# Fitting a helical minibinder to a Bacillales N-acetyltransferase

How can a small protein cover a surface where aromatic rings, charged side chains and exposed backbone lie close together? Burying nonpolar groups is generally favorable, but a polar group that loses its water needs a new partner. A site on an N-acetyltransferase from Bacillales poses this problem for a three-helix minibinder of 70 residues.

Target sequence: MELKIASNVYGHQTVSFFNSYLRRDNDAIYSFEFFCPDGVKAAIGRKQILLALDNQRIVGALRFYKKKSGVISLYQFAIDEAYRKQNLLVAMLEMIKVSSVESLCPINSTFNDYYRKSGWSLSGQFKNLNRWTYG

Starting binder: DREENLLHYAFMVMVQLANMNPKKQPKKYKELAKTAIEIIKELMPLMEDKESADYKLLERALKQYQKEVQ

Folding the sequences together gives this model.
């Protein structure tokens, strides 16, 4: 298992990996440069994607942004189902963390249980979103 | 930095909306889209470069989400 910042050679594979977790029946969102294949490739060029590789196959990916404060904003992550519950996400978060990592989750989302059980701390609220902090 | 935080919150919410099916969860989708609209409206006046790619992206997203919540 190798963890590395994505380089351009992984561009197509990274787009494909994230697309396996997107709902494709929302075509309006794919028209935004941030979320389209070119936007993912641009994030790779900015060193904003961390990959987990098993024999050169992507099995995990994080898309993130490092704020001036050193706090990492976690935009998107996906872990291959076969590699879940193996602390892979924790290892990936520790590799990118400078001070802490933050994520937002709607207050009424069942995904809040994931953060609570996975070692994140509830650090505040912003509008109808919970702010979760790792680290 | 309020501008930096709002930018990241907007993008985080936009990714979440991209992963939702608005036909299966129309009320939850519209509620989150309204939150995105609020964040973007607070953010855009703080951005100095109105010709930047980020500003133009947020402007298009704002118009799209406003249409979707009507």
């Amino acid at each position: 298992m190798e963890l590395k910042i994505a380089s351009n050679v992984y561009g197509h594979q990274t787009v494909s990996f994230f697309n396996s977790y997107l709902r494709r029946d929302n075509d309006a969102i794919y028209s935004f440069e941030f979320f389209c294949p070119d936007g993912v490739k641009a994030a790779i060029g900015r060193k904003q994607i961390l990959l987990a590789l098993d024999n050169q196959r992507i099995v995990g990916a994080l898309r993130f942004y490092k704020k001036k404060s050193g706090v990492i904003s976690l935009y998107q992550f996906a872990i291959d189902e076969a590699y879940r519950k193996q602390n892979l996400l924790v290892a990936m978060l520790e590799m990118i963390k400078v001070s802490s990592v933050e994520s937002l989750c709607p207050i009424n989302s069942t995904f809040n249980d994931y953060y609570r059980k996975s070692g994140w701390s509830l650090s505040g609220q912003f509008k109808n979103l919970n702010r979760w902090t790792y680290g | 930095d309020r501008e930096e935080n709002l930018l990241h919150y907007a993008f985080m919410v936009m990714v979440q909306l991209a992963n939702m099916n608005p036909k299966k969860q129309p009320k939850k989708y519209k509620e989150l889209a309204k939150t995105a609209i609020e964040i973007i409206k607070e953010l855009m006046p703080l951005m100095e470069d109105k010709e930047s790619a980020d500003y133009k992206l947020l402007e298009r997203a704002l118009k799209q989400y406003q249409k979707e919540v009507q």

Nothing here is measured: the structures are computed, and each outcome is judged from the modelled interface. Each variant is compared with the baseline, the best design so far, which is initially the starting binder.

## Y9Q

What happens when glutamine replaces the binder's Tyr9, in helix 1?

Prediction: Y9Q is expected to give a much weaker binder. Both side chains lie against target Leu104 and Phe126, but the variant loses other contacts, including that of binder Leu6 with Phe126. A flexible amide is probably a poor substitute for a broad ring on this nonpolar patch. Tyr9 stays.

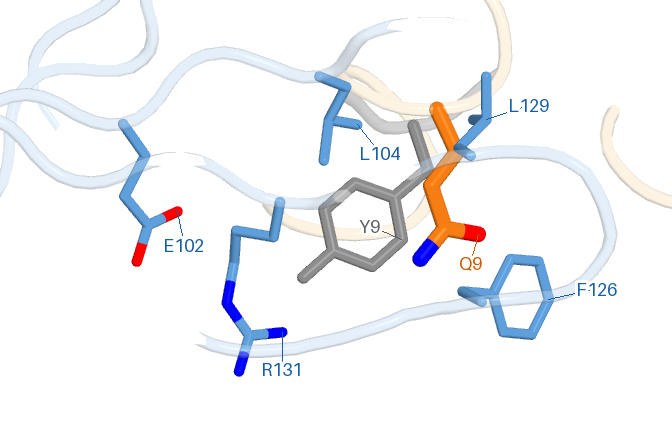
Y9Q, with the old side chain in gray, the new one in orange, and target residues including Leu104 and Phe126 in blue. Throughout, dashed lines are the polar contacts of just the one model drawn; a bond that most other predictions lack is treated as absent in the text.

## I39E

How does the design fare with glutamate in place of Ile39, in binder helix 2?

Prediction: The replacement is predicted to be strongly deleterious. Ile39 rests against target Phe126 and Lys127, whereas the glutamate variant cannot be placed reliably, so its contacts are unknown. The cost of burying a charge beside an aromatic ring may outweigh any attraction to the lysine. Ile39 is retained.

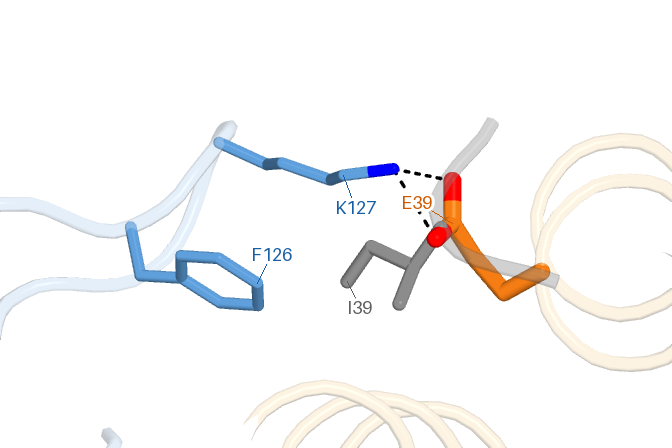
I39E beside target Phe126 and Lys127.

## L57F

What follows from exchanging Leu57, in binder helix 3, for phenylalanine?

Prediction: The effect is predicted to be neutral. Leucine touches target Phe32 and Phe34; the new ring keeps Phe34 and trades Phe32 for Glu33. Elsewhere, binder Met12 loses contact with target Ser73. The extra bulk seems only to redistribute packing, and the baseline stands.

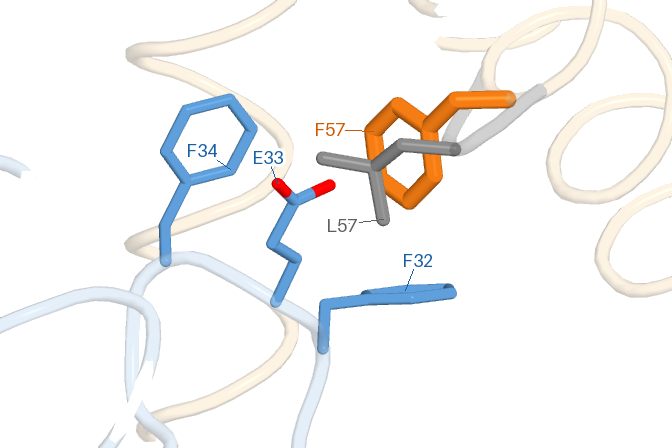
L57F with target Phe32, Glu33 and Phe34.

## Y65E

Suppose the binder's Tyr65, in helix 3, becomes glutamate. What is expected?

Prediction: Modelled binding is about the same. The tyrosine only grazes target Phe32, while glutamate lies against target Tyr30 and hydrogen-bonds to it. Binder Leu57 also gains contact with target Glu33. The new bond may do little more than replace one to water. Y65E is not adopted.

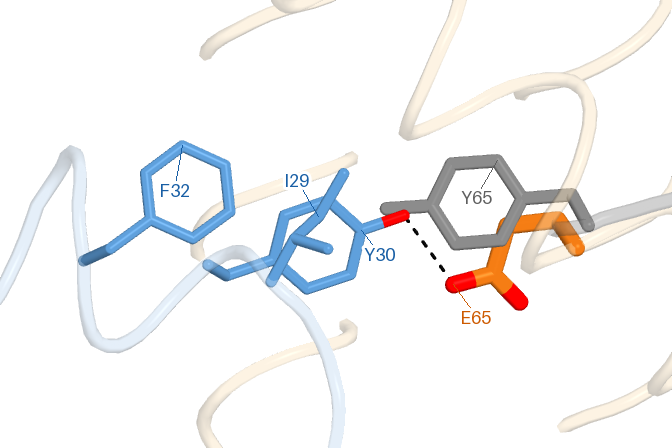
Y65E near target Ile29, Tyr30 and Phe32.

## Y9F

What is the effect of removing the hydroxyl from binder Tyr9?

Prediction: Y9F is predicted to impair binding, though less than Y9Q. Phenylalanine meets target Leu104 and Phe126 just as tyrosine does, so the contacts do not explain the loss. Together, the two variants suggest that both ring and hydroxyl contribute. The baseline keeps tyrosine.

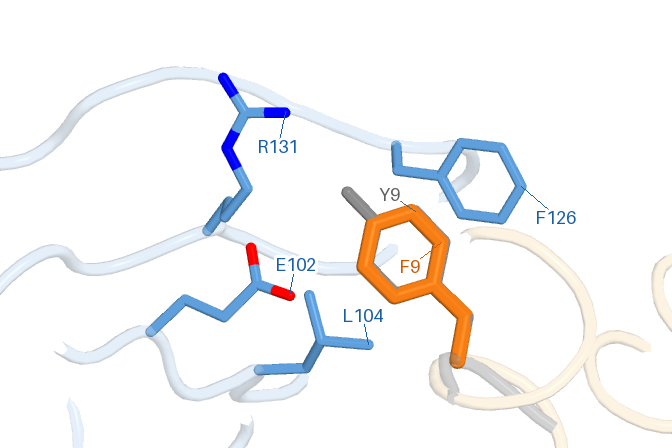
Y9F among target Glu102, Leu104, Phe126 and Arg131.

## M12Q

How does glutamine compare with the binder's Met12, in helix 1?

Prediction: M12Q is predicted to improve binding. Methionine sits against target Ser73, Tyr75, Glu102 and Leu104 without hydrogen bonding. Glutamine occupies the same area and forms hydrogen bonds to Ser73 and the backbone of target Leu74, Glu102 and Leu104.

An amide both donates and accepts hydrogen bonds, so it plausibly satisfies polar groups on these strands that methionine merely covers. This variant becomes the baseline.

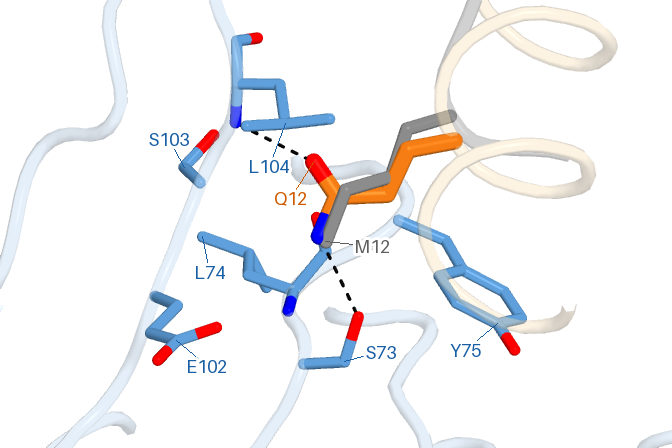
M12Q with target Ser73, Leu74, Tyr75, Glu102 and Leu104.

## H8Q

What happens when binder His8, a turn earlier in helix 1, becomes glutamine?

Prediction: This variant is expected to be a stronger binder. Histidine contacts target Tyr65, Lys67, Ser73 and Tyr75, with a hydrogen bond to Tyr75. Glutamine preserves all of this and adds a hydrogen bond to Ser73. Farther away, binder Pro22 comes into contact with target Asn26.

The flexible amide may reach the serine and tyrosine hydroxyls more easily than a rigid ring can. The baseline now carries H8Q and M12Q.

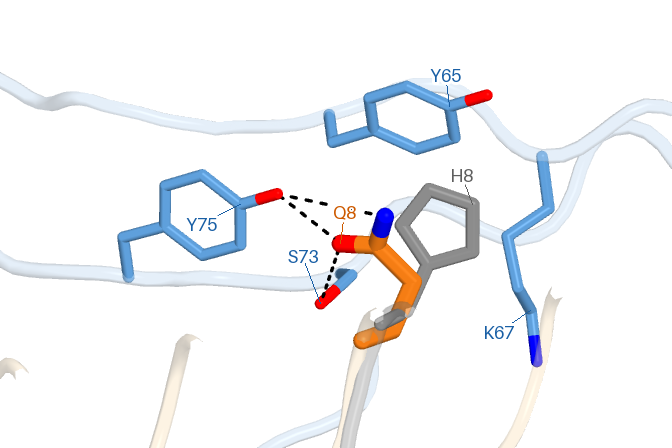
H8Q with target Tyr65, Lys67, Ser73 and Tyr75.

## E42D

What comes of shortening Glu42, in binder helix 2, to aspartate?

Prediction: Little change in binding is expected. Either acid forms a salt bridge with target Lys127, whose long side chain can presumably adjust to the shorter partner. Binder Pro22 parts from target Asn26 at no apparent cost. Glu42 remains.

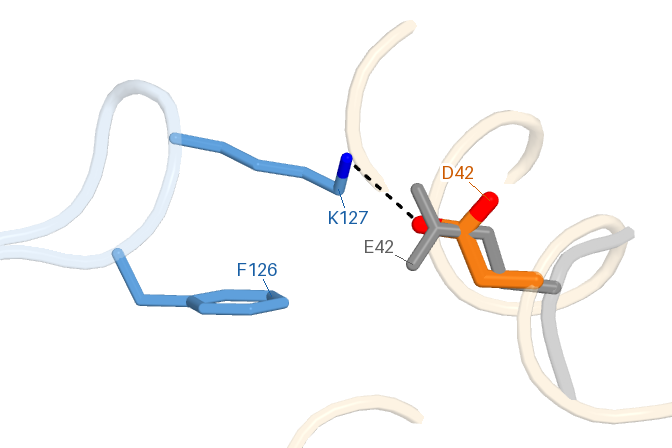
E42D near target Phe126 and Lys127.

## Q12E

How does the design respond when binder Gln12 becomes glutamate?

Prediction: Q12E is predicted to diminish binding sharply. Hydrogen bonds to target Ser73 and the Leu104 backbone survive, but those to the backbone of target Leu74 and Glu102 disappear. Although similar in shape to an amide, a carboxylate cannot donate hydrogen bonds, and its charge is probably costly to bury near Glu102. Gln12 stays.

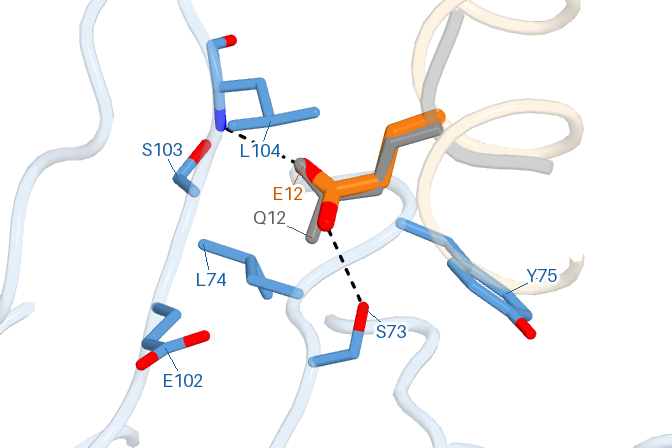
Q12E among target Ser73, Leu74, Glu102 and Leu104.

## M20L

What does leucine do in place of Met20, in the loop after binder helix 1?

Prediction: M20L is predicted to be neutral. Methionine has no lasting contact with the target. Leucine hydrogen-bonds to target Asn26, though through its backbone, while binder Leu32 loses contact with target Pro106. These small shifts may offset each other, and the baseline is unchanged.

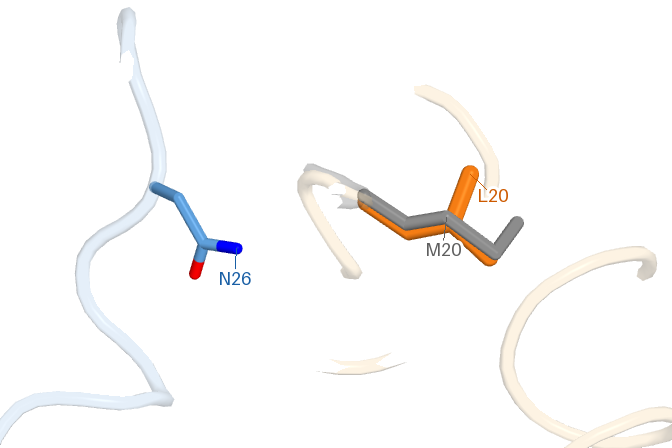
M20L beside target Asn26.

## N19Q

What results from lengthening Asn19, at the end of binder helix 1, to glutamine?

Prediction: The variant is expected to bind about as well as the baseline. Asparagine rests against target Leu22, whereas glutamine only brushes that residue and others nearby. Binder Ala18 gains contact with target Ile29, but binder Gln8 loses its hydrogen bond to target Ser73. With no net advantage, Asn19 is kept.

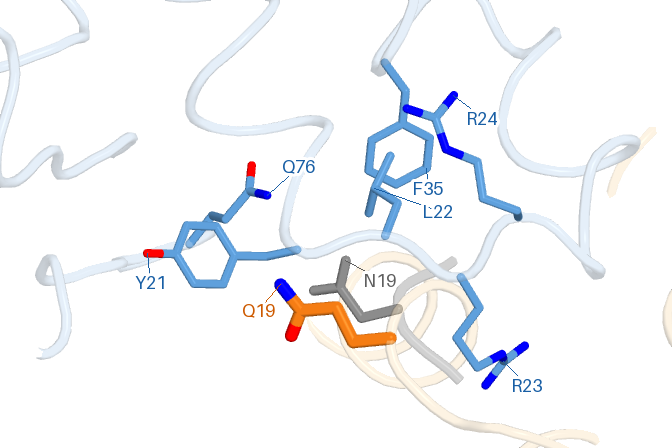
N19Q near target Tyr21, Leu22, Arg23 and Gln76.

## L17E

What if Leu17, in binder helix 1, is replaced by glutamate?

Prediction: L17E is predicted to be highly deleterious. Neither side chain keeps in contact with the target, so the effect appears indirect. Binder Gln8 loses its contacts with target Tyr65 and Lys67 and its hydrogen bond to Tyr75. A new salt bridge between binder Asp54 and target Arg46 does not compensate. Leucine may support the binder's own fold and so position helix 1. It is retained.

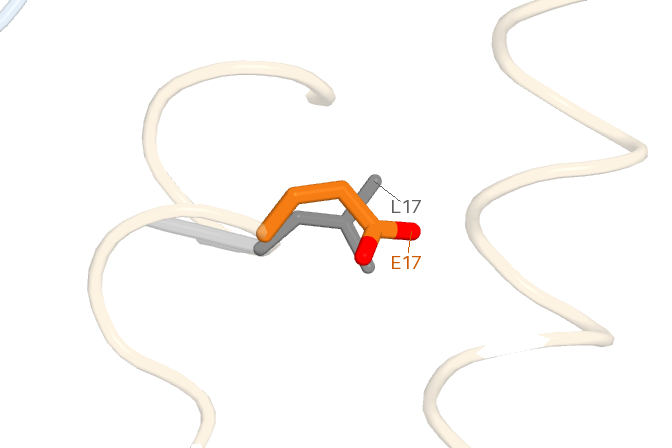
L17E, with no target residue close enough to be drawn.

## Q16Y

How does tyrosine fare in place of the binder's Gln16, in helix 1?

Prediction: A weaker binder is expected. Tyrosine keeps the hydrogen bond to the backbone of target Leu104 and adds packing against Leu104, Cys105 and Pro106. However, binder Gln12 loses its bond to the target's Glu102 backbone, and binder Val15 separates from target Tyr75. The ring may gain its contacts by displacing its neighbors. Gln16 stays.

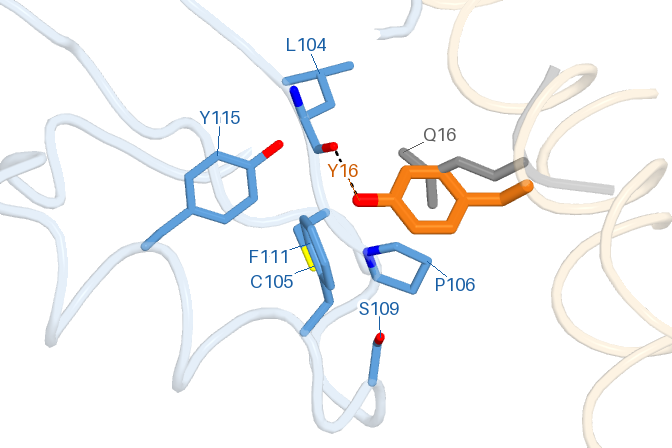
Q16Y with target Leu104, Cys105 and Pro106.

## E4D

What comes of shortening Glu4, early in binder helix 1, to aspartate?

Prediction: E4D is predicted to impair binding severely. Both acids contact target Lys67 and Lys68 and hydrogen-bond to the Lys68 backbone, but aspartate no longer reaches target Tyr65. Binder Val15 also loses target Tyr75. Since the charge is unchanged, reach probably matters, although these modest differences only partly explain so large an effect. Glu4 remains.

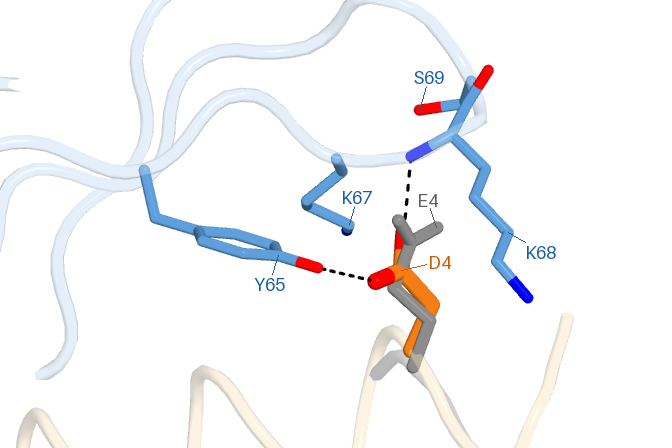
E4D beside target Tyr65, Lys67 and Lys68.

## Q12M

With Gln8 in place, what happens when binder position 12 returns to methionine?

Prediction: The reversal is predicted to be neutral. Methionine lies against target Tyr75, Glu102, Ser103 and Leu104 without glutamine's hydrogen bonds, and binder Gln8 loses its bond to target Ser73. The contacts do not explain why this costs so little. The earlier advantage of Gln12 may depend on the residue at position 8, with packing alone now sufficient. The baseline keeps Gln12.

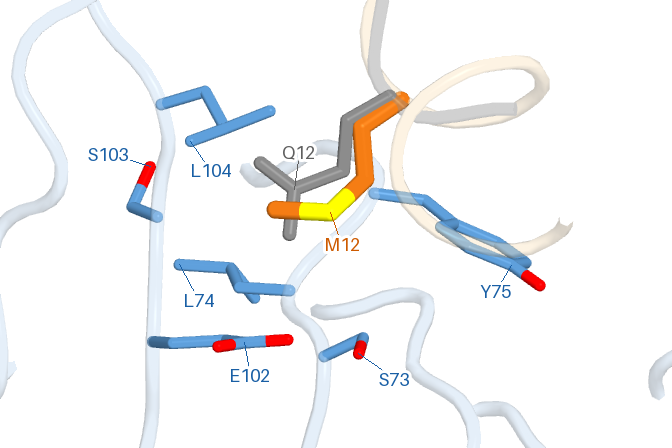
Q12M among target Ser73, Tyr75, Glu102, Ser103 and Leu104.

## E4R

What is the effect of exchanging binder Glu4 for arginine?

Prediction: This variant is expected to be a far weaker binder. Arginine still touches target Tyr65 but gives up Lys67 and Lys68, including the backbone hydrogen bond. Hydrogen bonds from binder Gln8 to target Tyr75 and from binder Gln12 to target Glu102 also vanish. Repulsion from the lysines plausibly shifts the helix. E4R is set aside.

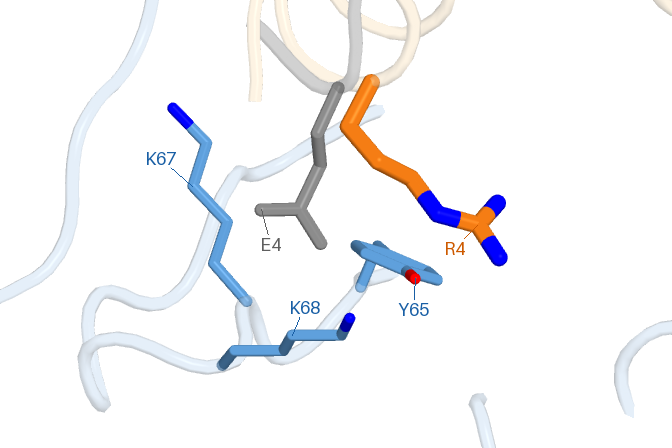
E4R with target Tyr65, Lys67 and Lys68.

## K24E

How does the design respond when Lys24, in the binder loop after helix 1, becomes glutamate?

Prediction: No appreciable change in binding is predicted. Neither residue engages the target consistently, and both probably remain in water. Binder Asn21 and Pro22 lose their packing against target Asp25 and Asn26, respectively, which suggests that this packing contributes little. The baseline stands.

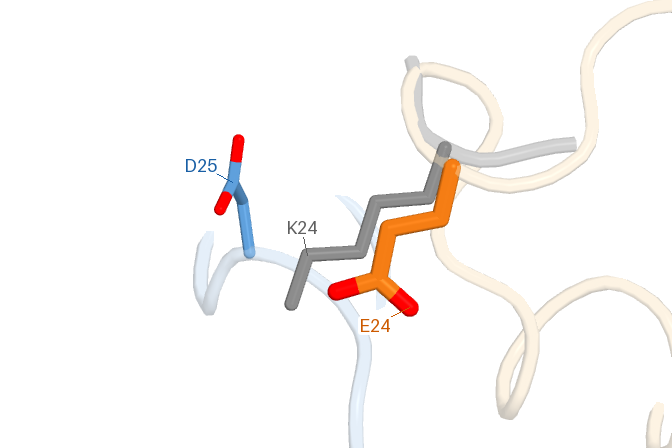
K24E near target Asp25.

## I39V

What follows from replacing binder Ile39, in helix 2, with valine?

Prediction: I39V is predicted to diminish binding greatly. Valine still meets target Phe126 and Lys127, but contacts rearrange along helix 1. Binder Gln8 loses target Tyr65 and switches a hydrogen bond from Tyr75 to Glu102, while binder Gln12 loses its bond to the Glu102 backbone. Isoleucine's extra carbon may help set how the helices sit on the target. Ile39 stays.

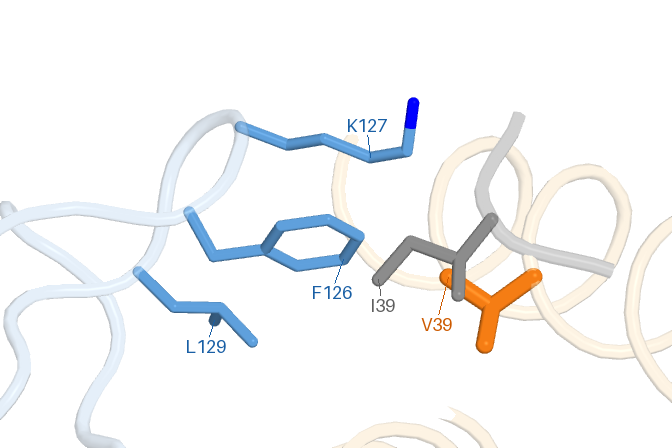
I39V with target Phe126, Lys127 and Leu129.

## L17F

What does phenylalanine do in place of the binder's Leu17?

Prediction: L17F is predicted to be strongly deleterious. Leucine has no stable target contact, and the ring only skims target Asn26. Target Pro106 loses binder Leu32 and gains binder Gln16, while binder Lys28 reaches target Asn108. These shifts do not clearly explain the loss. Taken with L17E, they suggest that the binder's own packing needs both leucine's size and its nonpolar character. Leu17 is kept.

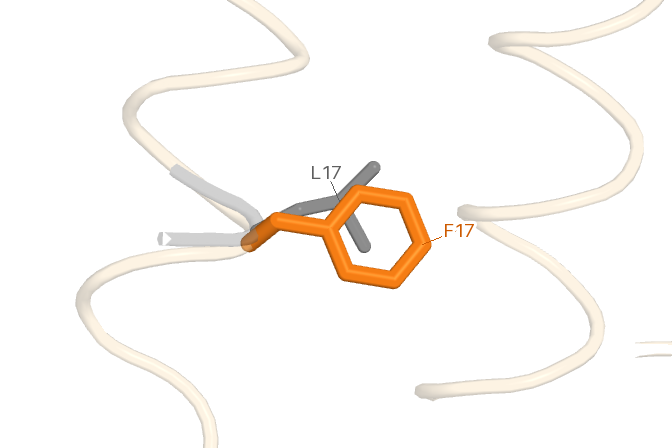
L17F, with no target residue near enough to appear.

## The design with H8Q and M12Q

The best design overall carries H8Q and M12Q and is expected to be a much stronger binder than the start, with a confidently modelled interface.

Final sequence: DREENLLQYAFQVMVQLANMNPKKQPKKYKELAKTAIEIIKELMPLMEDKESADYKLLERALKQYQKEVQ

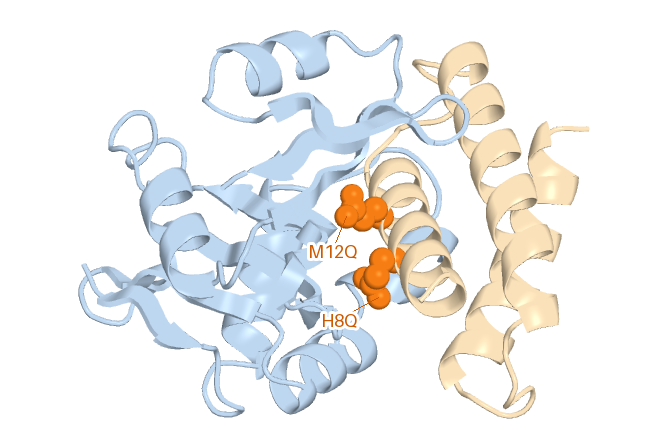
The whole final complex, with the target in pale blue, the binder in pale orange and the changed side chains, Gln8 and Gln12, as orange spheres.

## What this target wants from a binder

The predictions favor an interface carried mainly by binder helix 1, with uncharged side chains at positions 8 and 12 facing the target strands around Ser73 and Tyr75. Glutamine suits both, although methionine does about as well at 12 once Gln8 is present. Position 4 favors glutamate's charge and length beside target Lys67 and Lys68. Position 9 favors tyrosine against target Leu104 and Phe126, and position 16 favors glutamine over a bulky ring. Binder Phe11 and Val15 cover target Phe34 and Tyr75, though no variant tests them.

In helix 2, the predictions favor isoleucine at 39 against target Phe126 and Lys127, while either acid serves at 42. Leucine is preferred at binder position 17 despite having no steady partner on the target. The replacements tried at 19, 20, 24, 57 and 65 make little difference.

The changes predicted to harm binding most are a negative charge at binder position 12, 17 or 39, a shorter or positive residue at 4, loss of the ring at 9, a larger residue at 17 and a smaller one at 39. Added contacts alone are a poor guide: the predictions favor side chains that fit their own surroundings while leaving the rest of helix 1 in place.